User: How does an antibody grip a site where greasy leucines and a proline lie among acids and glutamines, so that covering the nonpolar groups also takes water away from polar ones? The target is a HigA family addiction module antidote protein from Desulfarculaceae.

Target sequence: MYQKETPHPMHPGHVLLDQYLLPQQETISRLARRMKVPQGMLQRVVNGESPLCRALAHKLAQHYDQPVDYWLRLQVRYDQ

Starting Fv: VH: EVQLQQSGAELVRPGALVKLSCKASGFTFTSHLMHWVKQRPEQGLELIGWINPRNGKTIYDPKFQDKASITADTSSNTAYLQLSSLTSEDTAVYYCARLRRGGLDYWGQGTTLTVSS VL: DIKMTQSPSSMSASLGESVTITCKASRDIVLPISWYQQKPWKSPKTLIYYNKYLADGVPSRFSGSGSGQDYSLTISSLESDDTATYYCLQVGYGPSTFGSGTKLELK

Co-folded model of the target and the binder:
Amino acid sequence: MYQKETPHPMHPGHVLLDQYLLPQQETISRLARRMKVPQGMLQRVVNGESPLCRALAHKLAQHYDQPVDYWLRLQVRYDQ
Amino acid sequence: EVQLQQSGAELVRPGALVKLSCKASGFTFTSHLMHWVKQRPEQGLELIGWINPRNGKTIYDPKFQDKASITADTSSNTAYLQLSSLTSEDTAVYYCARLRRGGLDYWGQGTTLTVSS
Amino acid sequence: DIKMTQSPSSMSASLGESVTITCKASRDIVLPISWYQQKPWKSPKTLIYYNKYLADGVPSRFSGSGSGQDYSLTISSLESDDTATYYCLQVGYGPSTFGSGTKLELK
């Protein structure tokens, strides 16, 4: 059984993969170490299996020099 | 709708240089890595490399490091694959494909290149 | 660099059967893989992204699984339209790398 929906916003983890990790050739392991977050948690977010929580959003925004709510807004759009 | 329209078939002589094009429409060109893929007759898919159109950064498979040059023109939303010093081993279909969600979700129709002696 | 070893290289199966195609990475893949279907003289089409999620318009008889180094694509209730070559792709380190392909033919 499958379900087709109209196009919707990407999971924030897929945005992280497509626009940051792959273009910069940065591994999840290295990013997790630099941000001091559990690698397994970051992996599940990148896979789209877990939501991007507030704590991770703040660390990502700091790491990439972004507005503090950048990643949170992506998660809100995805959840709608 | 997303479209990747590739340039037409090419028949070239050994030693020549060719530049293939892939025009994108229906999405934000600078938001997606653009890949080039080679497929020789009776063979599988080989990645040549990719470009980040936002800043021009490229990555190549080592087999293609001295063969291929990938560029992008953001004013025309077009990616290019230049192949040099052509030999019969370069006879293949060449695809462009965009990366989204960690995979190549949209492919061009392919460009057939024939290198004849 | 990561090598993707895909097996079998070819197979034949009957309508209505289930088949499984495997890809093994030369080391643990940090990012999930994707699967593609290619019919003769056509561009490849995305079937599965992120190891197990169906691409738009792909019927649920296709499924993907695996983690680490071992990944598989299962096609249940085979239809004649499934005659094609199937590829896996890893994305992550350096250039992406394809598996060698599996040609599936219906008897």

Expert: In general, it must fit the nonpolar surface while offering partners to the polar groups it buries. All structures and binding effects discussed here are computed predictions rather than measurements. Numbering is sequential along each chain; binder residues are marked VH or VL, and unmarked residues belong to the target.

User: The starting Fv is our incumbent, the design to beat. Would VL L54V help or hurt the interaction?

Expert: Neither, really, by prediction. Neither leucine nor the smaller valine keeps a lasting contact with the target from this CDR-L2 position, so there is probably little to lose. The incumbent stays.

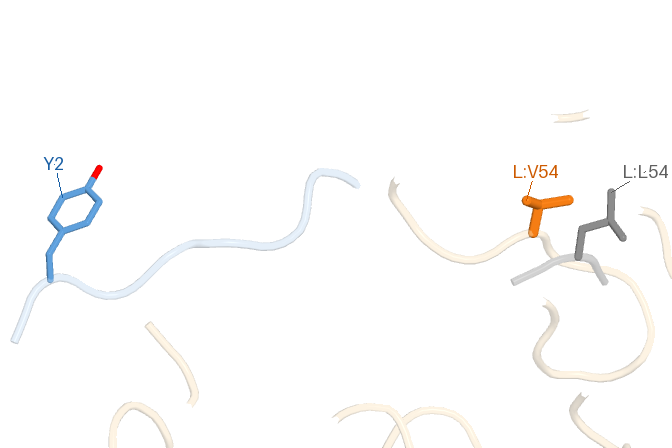
VL L54V is shown with target Y2, with the old side chain gray, the new one orange and the target blue. Here and below, any dashes link polar atoms that lie close in one sampled model; only those that persist from model to model count as bonds in the text.

User: Does VH L99K impair binding?

Expert: Yes, predicted binding is severely impaired, and the candidate is dropped. This CDR-H3 leucine rests against D18 and L22. The lysine version cannot be placed reliably, so its contacts are unknown, but burying a charge against L22 may cost more than the acidic D18 can repay.

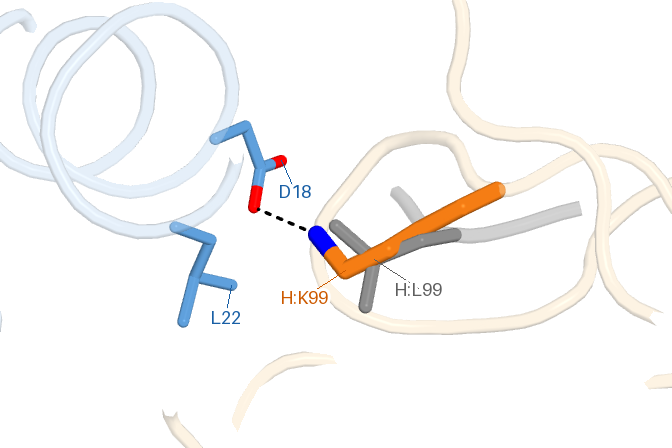
VH L99K is shown with target D18 and L22.

User: Characterise the effect of VL Y93S on binding.

Expert: Neutral: modelled binding is essentially unaltered. The CDR-L3 tyrosine lies against T27, whereas serine only grazes Q25. The ring's contact appears dispensable, but with nothing gained, the incumbent stands.

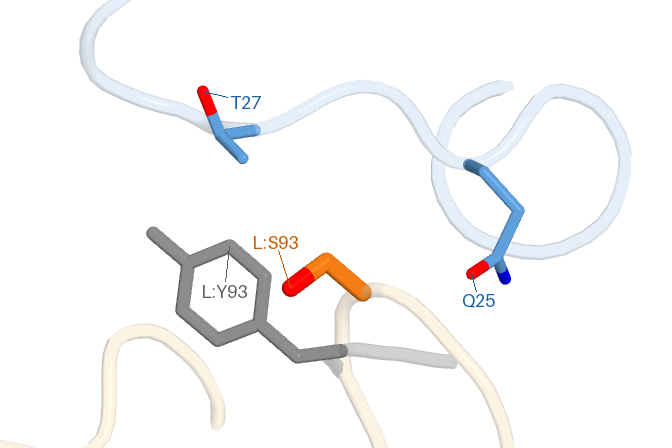
VL Y93S is shown with target Q25 and T27.

User: What is the net effect of introducing VL G94L?

Expert: A large net loss in predicted binding, so glycine stays. Its backbone in CDR-L3 hydrogen-bonds to Q25, and no dependable arrangement emerges with leucine. A side chain here may crowd the interface or disfavor a backbone shape that glycine adopts easily.

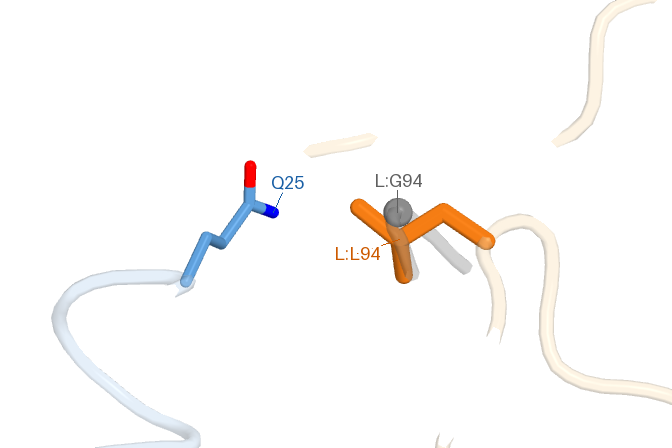
VL G94L is shown with target Q25.

User: True or false: the VL V30E candidate binds less tightly than the incumbent.

Expert: False; it is predicted to bind more tightly. Valine in CDR-L1 offers just a backbone hydrogen bond to Q43. Glutamate keeps that, settles against I28, and adds hydrogen bonds to S29 and the backbone of I28. These residues begin a helix, where exposed backbone NH groups plausibly welcome a carboxylate. This candidate becomes the incumbent.

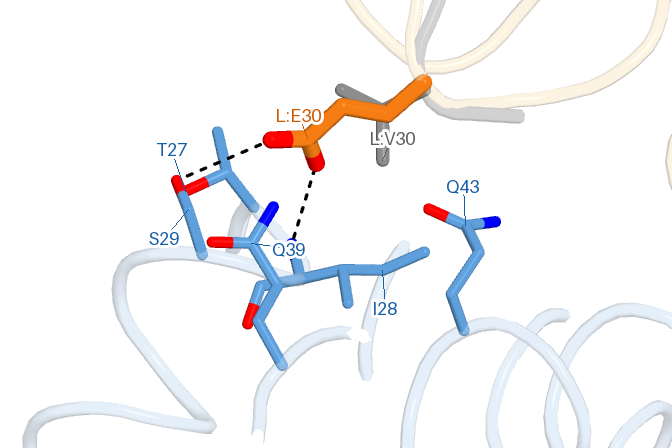
VL V30E is shown with target T27, I28, S29, Q39 and Q43.

User: Would VH I59Q help or hurt?

Expert: Hurt, the predictions say, so isoleucine stays. Its packing against Q25 from CDR-H2 gives way to a hydrogen bond with the same residue, and a salt bridge between VH R100 and E5 disappears. The new bond may not repay the cost of stripping water from two amides.

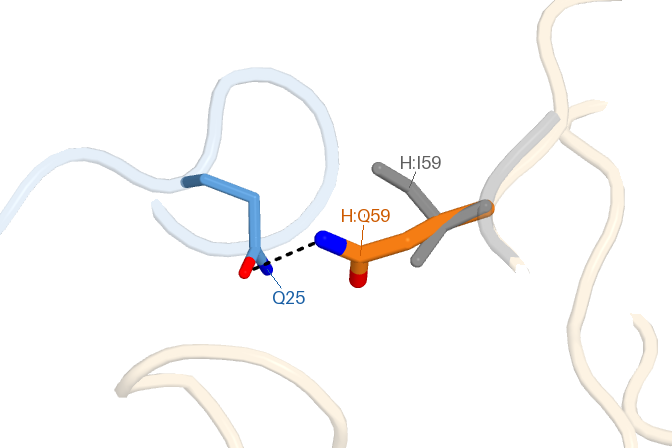
VH I59Q is shown with target Q25.

User: Does VH S31N impair binding?

Expert: No, it improves predicted binding and joins VL V30E in the incumbent. Serine in CDR-H1 hardly reaches Q19, while the longer asparagine rests against it, and VL Y50 gains contact with V46. The closer fit apparently outweighs losing the salt bridges from VH R98 and VH R100 to E5.

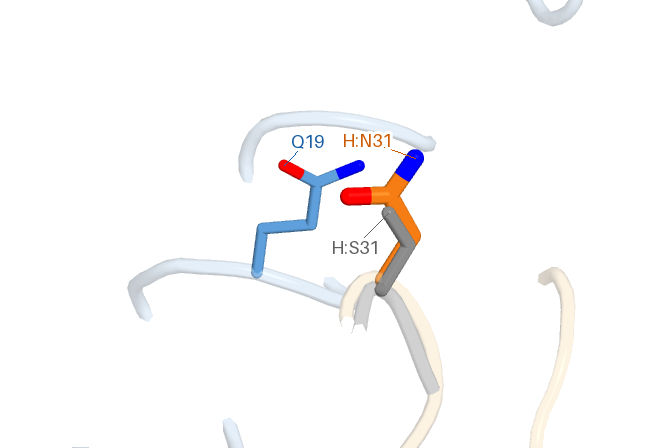
VH S31N is shown with target Q19.

User: Characterise the effect of VL G94S.

Expert: Unfavorable: computed binding suffers, though less than with leucine, and glycine is retained. The backbone hydrogen bond to Q25 dwindles to a glancing touch. VH N31 also loses its packing on Q19, although VL Y53 gains a hydrogen bond to the N47 backbone. Together, the two replacements suggest little room for any side chain.

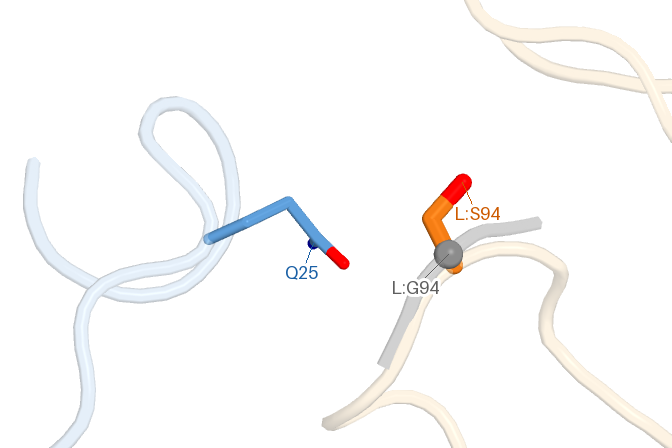
VL G94S is shown with target Q25.

User: What is the net effect when the incumbent takes on VH R100H?

Expert: A net loss in predicted binding, so arginine stays. Both residues lean on M10 from CDR-H3, so the local contact does not explain it. The packing of VH N31 against Q19 disappears, which may contribute.

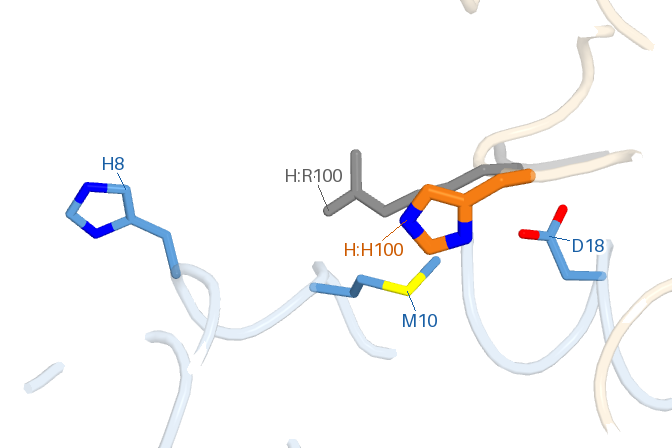
VH R100H is shown with target H8, M10 and D18.

User: True or false: VH I59F binds less tightly than the incumbent.

Expert: True, it is expected to bind less tightly and is set aside. Isoleucine sits against Q25, but phenylalanine, though larger, merely brushes it. Since glutamine also falls short, isoleucine's branched shape seems to matter beyond hydrophobicity alone.

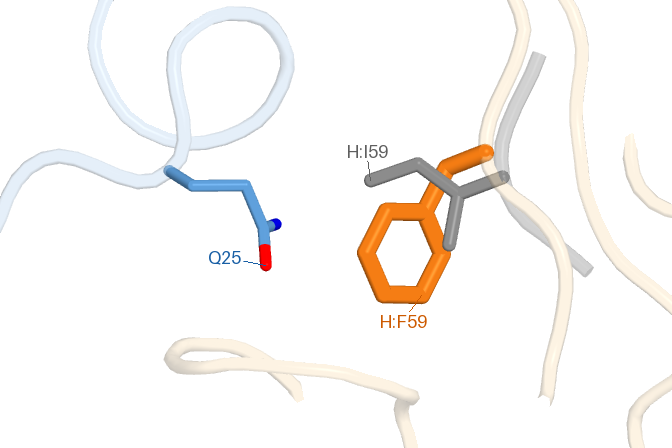
VH I59F is shown with target Q25.

User: Would VL Y53K help or hurt?

Expert: Neither, as modelled, and the incumbent holds. The CDR-L2 tyrosine skims N47 and E49, and lysine skims N47 and G48 without pairing with the acid. VL K52 loses its salt bridge to E49 and VL Y50 its contact with V46, suggesting that neither is decisive.

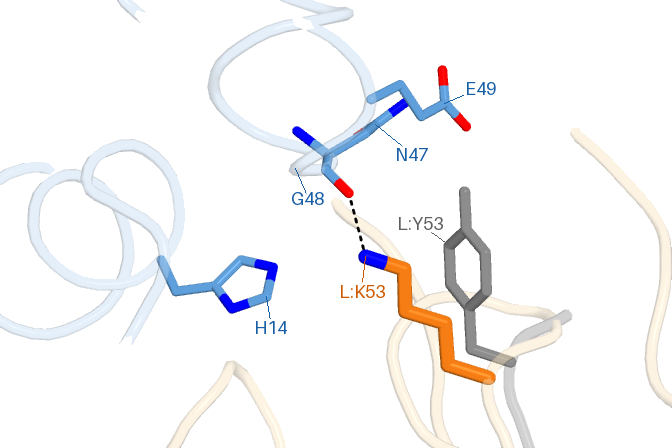
VL Y53K is shown with target H14, N47, G48 and E49.

User: Does VL E30I impair binding?

Expert: Yes, predicted binding falls sharply, so glutamate remains. Its hydrogen bonds to S29 and to the backbones of I28 and S29 vanish, leaving isoleucine with a backbone bond to Q43, like the original valine. VL Y50 also loses its hydrogen bond to the V46 backbone. Neither nonpolar side chain can accept hydrogen bonds, which probably explains why both trail glutamate.

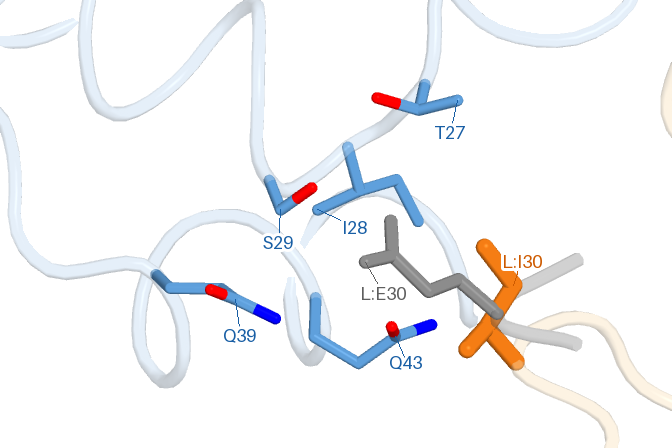
VL E30I is shown with target T27, I28, S29, Q39 and Q43.

User: Characterise the effect of VL L31K.

Expert: Neutral: expected binding is about the same, and the mutation is not adopted. The CDR-L1 leucine lies against I28, whereas lysine finds no stable partner. VL Y50 loses its contact with H14 and its bond to the V46 backbone but gains a hydrogen bond to Q43, while VL Y53 gains one to the N47 backbone. These shifts may cancel out.

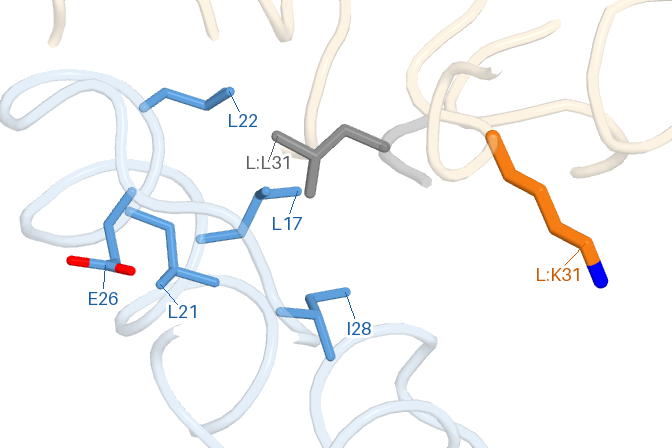
VL L31K is shown with target L17, L21, L22, E26 and I28.

User: What is the net effect of VH R101W?

Expert: A net loss in computed binding, so the incumbent is unchanged. At this CDR-H3 position, arginine and tryptophan both contact M10 and H14 and hydrogen-bond to D18 through their backbone. VL Y50 loses contact with V46, but that also happens without penalty in VL Y53K, so the contacts leave this result unexplained.

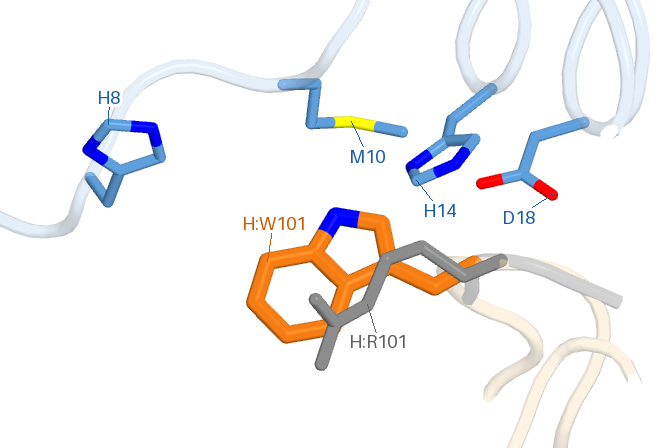
VH R101W is shown with target H8, M10, H14 and D18.

User: True or false: the VH N52F candidate binds less tightly than the incumbent.

Expert: False; its predicted binding is tighter, and the mutation is kept. Asparagine in CDR-H2 scarcely meets P23, while phenylalanine lies against both P23 and Q19. Aromatic rings pair well with proline, which probably more than offsets the lost contact between VH L33 and L22.

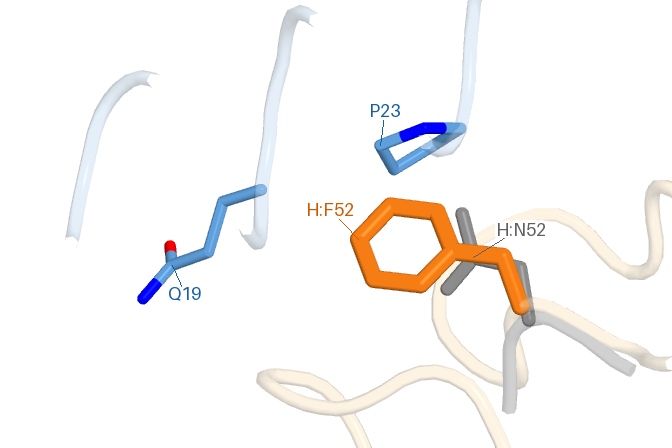
VH N52F is shown with target Q19 and P23.

User: Which design comes out best overall?

Expert: The one combining VH S31N/N52F with VL V30E. It is predicted to bind far better than the starting Fv, and its interface is modelled with confidence.

Final Fv: VH: EVQLQQSGAELVRPGALVKLSCKASGFTFTNHLMHWVKQRPEQGLELIGWIFPRNGKTIYDPKFQDKASITADTSSNTAYLQLSSLTSEDTAVYYCARLRRGGLDYWGQGTTLTVSS VL: DIKMTQSPSSMSASLGESVTITCKASRDIELPISWYQQKPWKSPKTLIYYNKYLADGVPSRFSGSGSGQDYSLTISSLESDDTATYYCLQVGYGPSTFGSGTKLELK

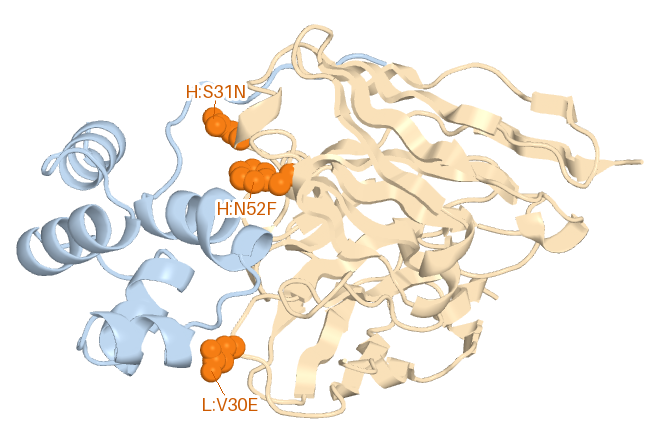
The final complex has the target in pale blue, the binder in pale orange and the side chains that differ from the start as orange spheres.

User: So what does this target want from a binder?

Expert: The predictions favor a hydrogen-bond acceptor, glutamate, at VL 30 facing I28 and S29, an aromatic ring at VH 52 against Q19 and P23, and asparagine at VH 31 to reach Q19. They also favor keeping leucine at VH 99 against D18 and L22, glycine at VL 94 and isoleucine at VH 59 beside Q25, and the arginines at VH 100 and VH 101 near M10 and H14.

They argue most strongly against lysine at VH 99, bulk at VL 94 and a branched nonpolar residue at VL 30. The rings tried at VH 59, VH 100 and VH 101 also lower predicted binding, so added size helps only where it fits. VL 31, VL 53, VL 54 and VL 93 each tolerate the one mutation examined, without benefit.